The target was a DUF1320 domain-containing protein from Sulfitobacter: MTYATVDDLKQTIPNRDLALLTDFDGAGDTVDDSRLEAALRDGTAEVNGMISKVVALPLDNPPDMLRVACRDIAIHRLYANAGRVTETQQKLRDAAMSYLRMIRDGKVSIGDSEGGAEVEASEGAMTIEGPERVFTRDSLRRF

The starting binder was an antibody Fv: VH: QVQLQESGPGLVAPSQSLSITCTVSGFSLTKSDVNWVRQPPGKGLEWLGMITDRGITAYNSALKSRLSISKDNSKSQVFLKMNSLHTDDTARYYCARTEHDGMDYWGQGTTLTVSS VL: DIVLTQSPASLSASVGETVTITCRASGNIKGYLAWYQQKQGKSPQLLVYYAFILVDGVPSRFSGSGSGTQYSLKINSLQPDDFGSYYCQHIMSYPFTFGGGTKLEIK

Here is the predicted structure of the unmutated complex.
């Protein structure tokens, strides 16, 4: 089970890059879903590695922010494998990792966990989201 | 430190060909994409095409039959060629690097006038 | 090709006002939208990429927002140095088209 889906990746990665990130050997005009699936398994492993000490895995109802974090970590791995990471992918991964560290450190709760206390985010939600959401400069400040 | 500089002929007659050179410094053409953009006098920006770090090209759909972009990585140069010039091709021509999902460094541009 | 419709085409505002420029895409560009400022006689300069991320050194009074097909650039507390032309551009798919531009003039 992965926190995000192949469709989440396809809806987030720009069309100019989908074939390039998944098929370095071919004509570059087809998308290889197996490469996307592998990146999602790796992203899920990173999420679980960050949170396993403070939550029981697997989660029955993972919060949607874990889907977003897994998606952005997986995208970063795809770009890194292609040697094409830009500032965009790096900033989105950094935001995902910051959210996961807050869970690990007990500053954000996603369920009953040993030793964890529910903590309000200091200035609201600590999220960075792709083009499907409205962002403000306040969201960037919470890196 | 990152710089791009365009050089071209300035004035060209209709039906002739244009060649503009973009010389870059402070980064490698093997690690960055370069775009060509033009701006007719008093008008907006028009994307012409680009060449990737790996040498793959893409072009403006309306101009594709007349455009060619190439590069020489060892000379740090990118080339724009345009055939069959019209007076409507009069514009300032820029090269620009893509690094941040946007064109973060631009040359100063070079003016091309197409006139008989 | 994805067409970007930018509005308004021109705008006059006073120092200290807040202005908003919009960019509408003819198809989903997934937030792969950049904003540029061009001062008279100068090259364009990147202000915002990925719809909302400010380039280092851009004043915090600039902000970008939007998703899908609707995007905005907001300038709070307008300063004299902010006048010029503004362009949006998408880099979702080839070709990387620009909006028609917005000329911002100080009253």
């Amino acid at each position: 089970m992965t926190y995000a889906t192949v469709d989440d990746l396809k809806q987030t990665i720009p069309n100019r890059d989908l074939a390039l990130l998944t098929d370095f050997d071919g004509a570059g005009d087809t998308v290889d879903d197996s490469r996307l699936e592998a990146a999602l398994r790796d992203g899920t492993a990173e999420v679980n590695g960050m949170i396993s000490k403070v939550v029981a895995l697997p989660l029955d109802n993972p919060p949607d922010m874990l889907r977003v974090a897994c998606r952005d970590i997986a995208i970063h791995r795809l770009y890194a494998n292609a040697g094409r990471v830009t500032e965009t992918q790096q900033k989105l991964r950094d935001a995902a990792m910051s959210y996961l560290r807050m869970i690990r450190d007990g500053k954000v709760s996603i369920g009953d966990s040993e030793g964890g206390a529910e903590v309000e985010a200091s200035e609201g939600a600590m999220t960075i989201e792709g083009p499907e959401r409205v962002f403000t400069r306040d969201s960037l400040r919470r890196f | 430190q990152v710089q791009l500089q365009e050089s071209g002929p300035g004035l060209v007659a209709p039906s002739q060909s244009l060649s503009i050179t973009c010389t870059v410094s402070g980064f490698s053409l093997t690690k960055s994409d370069v775009n060509w953009v033009r701006q007719p006098p008093g008008k907006g920006l028009e994307w012409l095409g680009m060449i990737t770090d790996r040498g793959i090209t893409a072009y403006n759909s309306a101009l594709k039959s007349r455009l060619s972009i190439s590069k020489d990585n060892s000379k740090s140069q990118v080339f724009l060629k345009m055939n069959s010039l019209h007076t409507d091709d009069t514009a300032r021509y820029y090269c620009a690097r893509t690094e941040h999902d946007g064109m973060d460094y631009w040359g100063q541009g070079t003016t091309l006038t197409v006139s008989s | 090709d994805i067409v970007l419709t930018q509005s308004p085409a021109s705008l006059s505002a006073s120092v200290g006002e807040t202005v908003t420029i919009t960019c509408r895409a003819s198809g989903n560009i997934k937030g792969y939208l950049a904003w540029y400022q061009q001062k008279q006689g100068k090259s364009p300069q990147l202000l915002v990429y990925y719809a909302f991320i400010l380039v280092d050194g851009v004043p915090s009074r600039f902000s970008g927002s939007g998703s899908g097909t609707q995007y905005s650039l907001k300038i709070n507390s307008l300063q004299p140095d902010d006048f010029g032309s503004y362009y949006c551009q998408h880099i979702m798919s080839y070709p990387f088209t620009f909006g028609g531009g917005t000329k911002l003039e100080i009253k």

The site joined two stretches of the target: K10 to L18, partly helical, and a loop bearing R84 that led into the E87–L92 helix. Heavy- and light-chain residues carry the prefixes H: and L:, target residues have none, and numbering is sequential along each chain. All structures and binding changes here were computed, not observed. Each mutant was built on, and compared with, the best design so far, called the template.

Following H:E99→G + H:D101→L, predicted binding fell sharply. In CDR-H3, H:E99 had only grazed T86 and E87, but H:D101 had formed a salt bridge with R16 and a hydrogen bond with T88. Leucine can do neither, a plausible cause, although the mutant could not be placed reliably on the target.

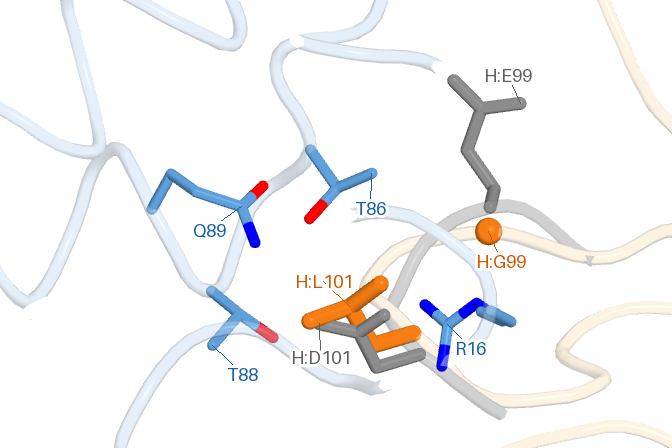
H:D101→L and H:E99→G overlaid on the template's pose near R16 and T88, with old side chains gray, new ones orange and target residues blue. These views use one predicted model apiece and draw its polar contacts as dashes; the text goes by what most predictions agree on, which may be fewer bonds.

H:R54→L + L:M92→D appeared to leave predicted binding about the same, so the template stayed. The aspartate kept the main-chain hydrogen bonds to N15 and R16 and added bonds to N15, but left P14. The leucine gave up a hydrogen bond to the A82 backbone, and as the binder shifted, H:D33 lost its salt bridge with R84. Gains and losses may have cancelled.

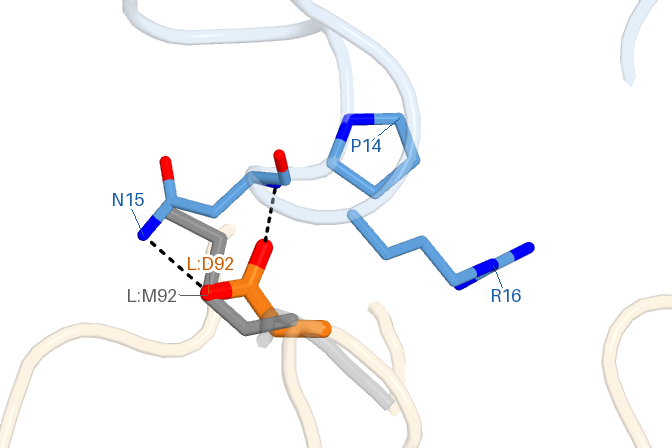
L:M92→D beside P14, N15 and R16.

L:Y49→R + L:S93→R was a large predicted loss. The framework residue L:Y49 had rested against E87 and T88, while L:S93 had just brushed N15 and R16. No dependable complex emerged, but the new positive charges may have been unwelcome near K91 and R16.

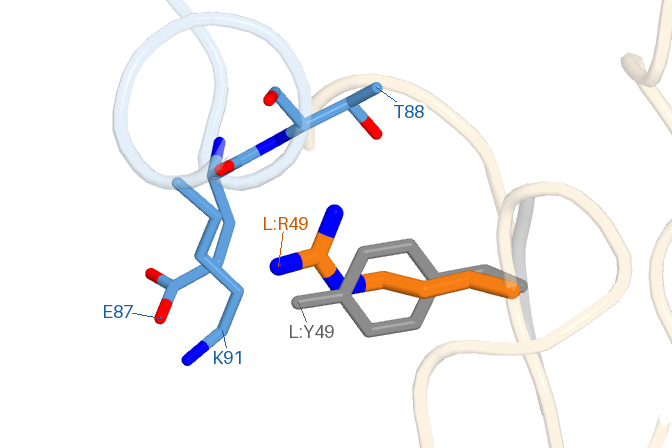
L:Y49→R overlaid on the template's pose near E87, T88 and K91.

With H:D33→Y + L:F52→K, the complex was expected to bind far more weakly. H:D33 in CDR-H1 had paired with R84, and L:F52 had leaned on F135. The edits removed a complementary charge and an aromatic contact together, and the mutant's uncertain placement left their shares unknown.

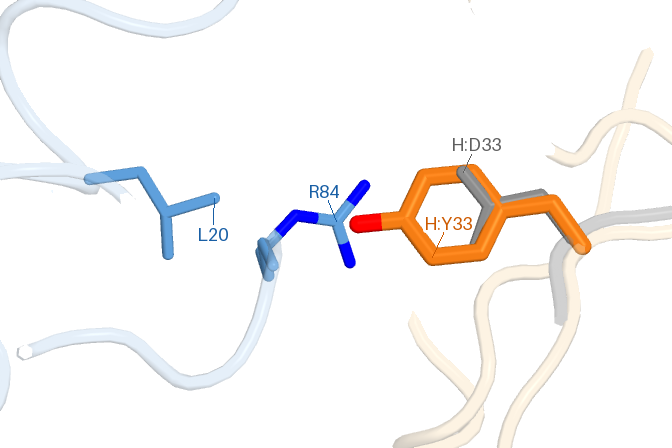
H:D33→Y overlaid on the template's pose near L20 and R84.

H:H100→N + L:M92→Q appeared to improve predicted binding, and this mutant became the template. Asparagine lay against E87 as histidine had. In CDR-L3, glutamine left P14 but kept the main-chain pairing with N15 and R16 and added a hydrogen bond to the N15 backbone. A polar side chain may suit this exposed backbone, though neither edit was tested alone.

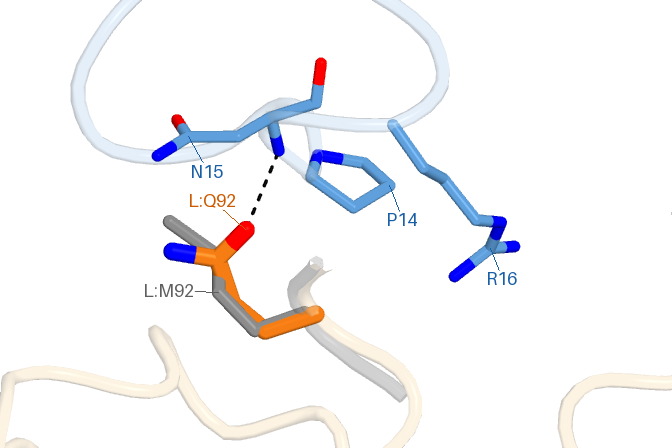
L:M92→Q beside P14, N15 and R16.

H:R54→K + L:I91→V was a predicted gain, and both edits were carried forward. H:R54 no longer had a consistent partner, and the lysine only skimmed A82. Valine retained the backbone hydrogen bond to R16 while losing isoleucine's side-chain contact. The binder moved, bringing L:F52 against R133, but these small changes did not clearly explain the gain.

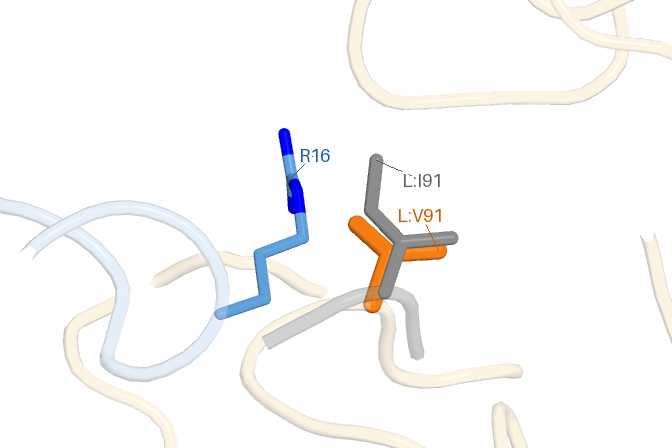
L:I91→V next to R16.

Following H:D101→T + L:Y32→N + L:D56→W + L:Q92→T, modelled binding was severely impaired. L:D56 had been free of the target, but the other residues had gripped it: H:D101 at R16 and T88, L:Y32 at T12 and P14, and L:Q92 at N15 and R16. No trustworthy arrangement was found. Losing the charge opposite R16 was again one suspect among several.

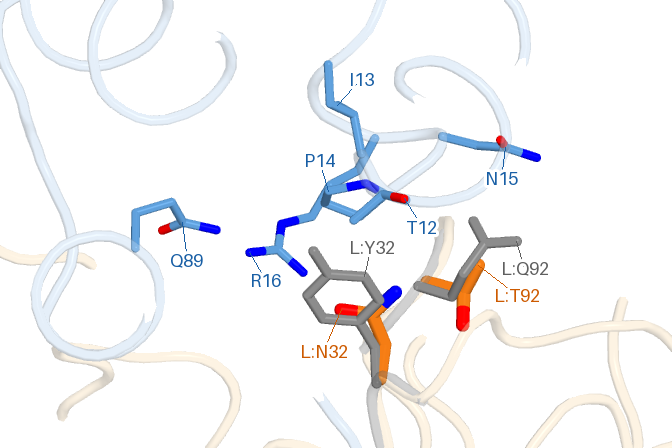
L:Y32→N and L:Q92→T overlaid on the template's pose along T12–R16.

L:Y32→F + L:Q92→L appeared to weaken predicted binding greatly. Phenylalanine covered T12, I13 and P14 but lacked the hydroxyl for tyrosine's bond to the T12 backbone. Leucine touched P14 and N15, yet this position's hydrogen bonds disappeared, as did one between L:Y49 and E87. Nonpolar contact seemed a poor substitute for hydrogen bonding here.

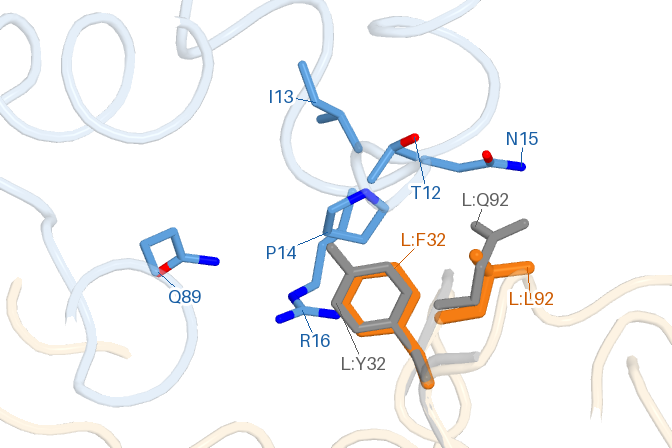
L:Q92→L and L:Y32→F along T12–R16.

L:K30→H + L:D56→Y was a heavy loss for computed binding. Position L:56 stayed clear of the target, directing suspicion to CDR-L1. There L:K30 had reached the backbones of K10 and I13 as well as N15, whereas the shorter histidine engaged only Q11. Carbonyls at the end of a helix generally welcome an ammonium group like lysine's. L:Q92 also lost hydrogen bonds to N15.

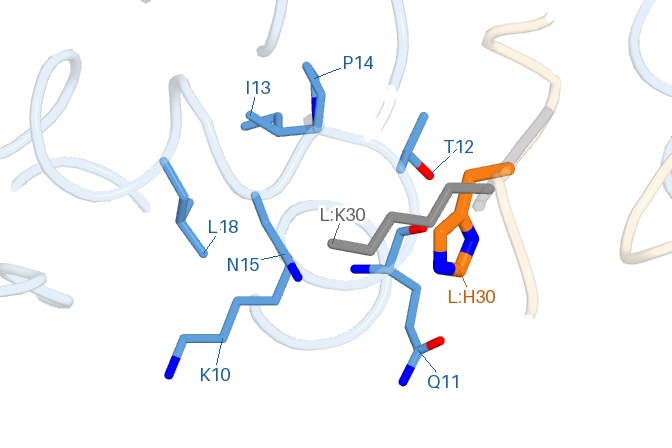
L:K30→H among K10, Q11, I13 and N15.

After L:Y32→W + L:Y49→V + L:Y50→F + L:L54→H, the complex showed much poorer predicted binding. Tryptophan preserved the T12 bond and P14 contact, phenylalanine still lay on T88 and L92, and histidine hardly reached K91. Valine, however, lost the E87 hydrogen bond and most contact with T88, and the binder's displacement brought L:D56 near the like-charged E87. Both changes may have contributed.

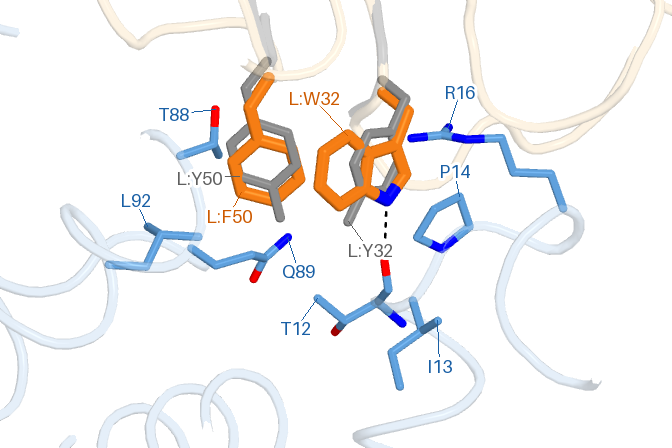
L:Y32→W and L:Y50→F near T12, P14, T88 and L92.

H:E99→K + L:G31→R + L:F52→Y + L:I53→L appeared to strengthen modelled binding, giving a new template. H:K99 remained at the margin of T86 and E87, and L:R31 found no lasting partner. In CDR-L2, position L:52 left R133–T136 and only brushed L92, while L:53 exchanged K91 and L140 for T88. The binder settled differently, with H:N100 against E87, though hydrogen bonds from L:Y49 to E87 and L:Q92 to N15 lapsed. Replacing an acid near E87 might have helped, but the contacts offered no clear explanation.

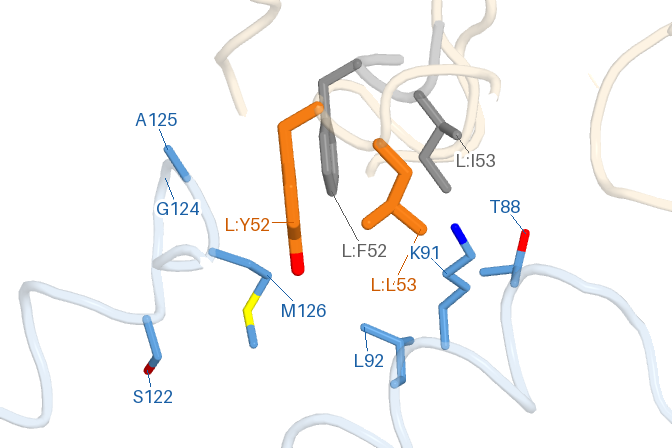
L:F52→Y and L:I53→L near T88, K91 and L92.

H:N100→I + L:L53→S was a major predicted setback. Isoleucine scarcely met E87, and the small serine no longer reached T88. As the binder shifted, L:Y49 also came off T88, suggesting that these residues had together supported the start of that helix.

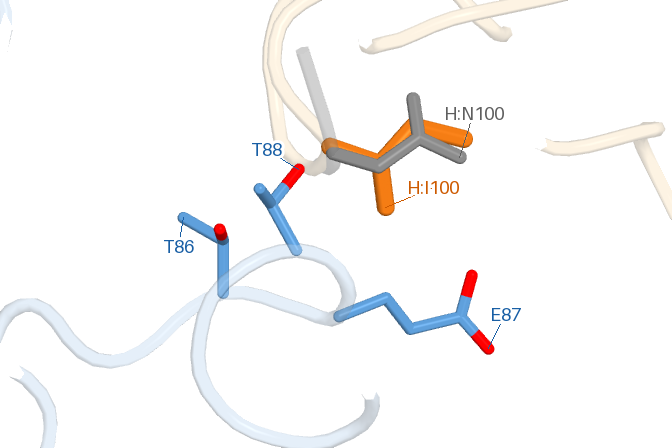
H:N100→I beside T86, E87 and T88.

Following L:K30→F + L:Q92→Y, expected binding dropped steeply. Phenylalanine lay against Q11 and T12 but made none of lysine's hydrogen bonds. Tyrosine kept the main-chain pairing with N15 and R16 and bonded to the Q11 backbone, yet the binder moved and L:Y32 lost its bond to T12. As with histidine, a ring at L:30 apparently could not replace the lysine.

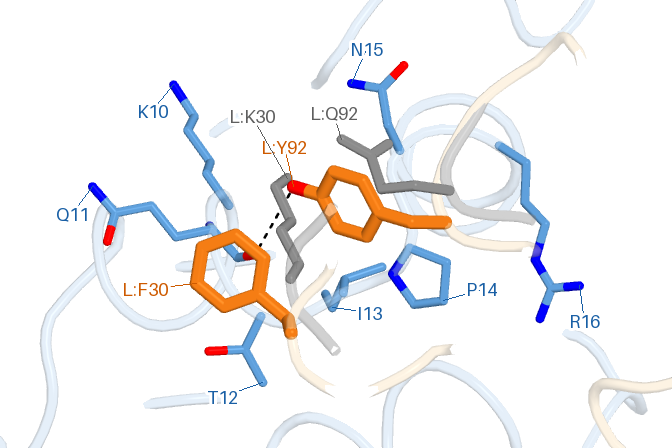
L:Q92→Y and L:K30→F along K10–R16.

L:Y32→Q + L:Y94→E appeared to impair predicted binding. Glutamine stayed against P14 and hydrogen-bonded to R16, but abandoned the T12 backbone. Despite its complementary charge, glutamate made only marginal contact with R16, against which L:Y94 had rested. That arginine may have been better served by an aromatic neighbour than by another acid.

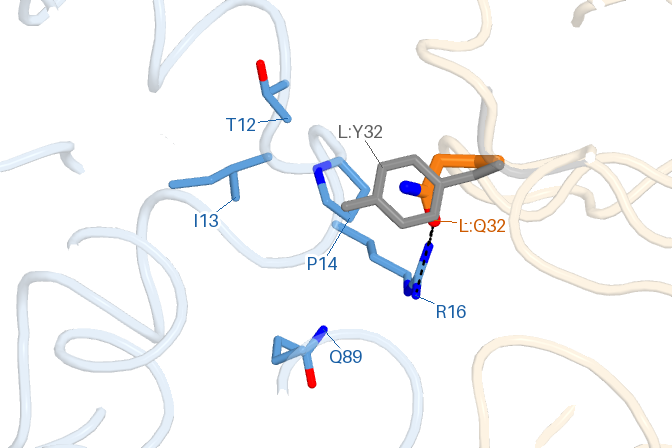
L:Y32→Q near T12, P14 and R16.

The best design carried H:R54→K + H:E99→K + H:H100→N + L:G31→R + L:F52→Y + L:I53→L + L:I91→V + L:M92→Q. It had a confidently modelled interface and was predicted to bind far better than the starting Fv.

Its sequence was: VH: QVQLQESGPGLVAPSQSLSITCTVSGFSLTKSDVNWVRQPPGKGLEWLGMITDKGITAYNSALKSRLSISKDNSKSQVFLKMNSLHTDDTARYYCARTKNDGMDYWGQGTTLTVSS VL: DIVLTQSPASLSASVGETVTITCRASGNIKRYLAWYQQKQGKSPQLLVYYAYLLVDGVPSRFSGSGSGTQYSLKINSLQPDDFGSYYCQHVQSYPFTFGGGTKLEIK

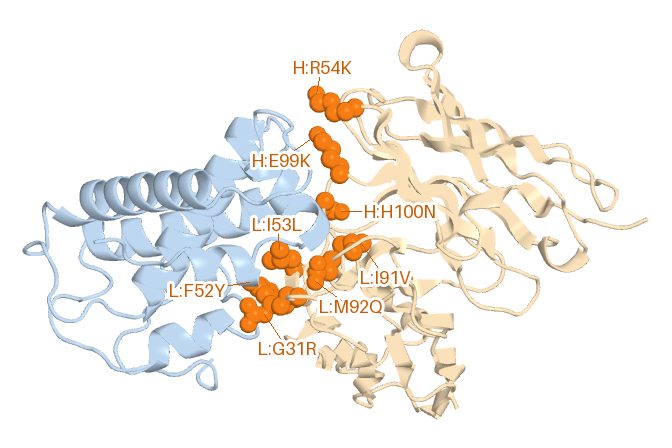
The final complex, with the target pale blue, the binder pale orange and side chains that differ from the start as orange spheres.

The predictions favored acids opposite the target's basic residues: H:D33 and H:D53 at R84, H:D101 at R16 and, in the final complex, L:D56 at K91. R16 was also flanked by the aromatic L:Y94 and L:F96 and held by the backbone of L:V91. Along K10–N15, they favored hydrogen-bond donors that could reach the target's main chain: lysine at L:30, tyrosine at L:32 and glutamine at L:92. The E87–L92 helix was best covered by L:Y49, L:Y50, L:L53 and a small polar residue at H:100.

They disfavored removing the acid at H:33 or H:101, putting a ring at L:30, replacing tyrosine at L:32, L:49 or L:94, and trading polar or space-filling side chains at L:92, H:100 and L:53 for leucine, isoleucine and serine respectively. Because every mutant combined edits, these preferences remained inferences about individual positions.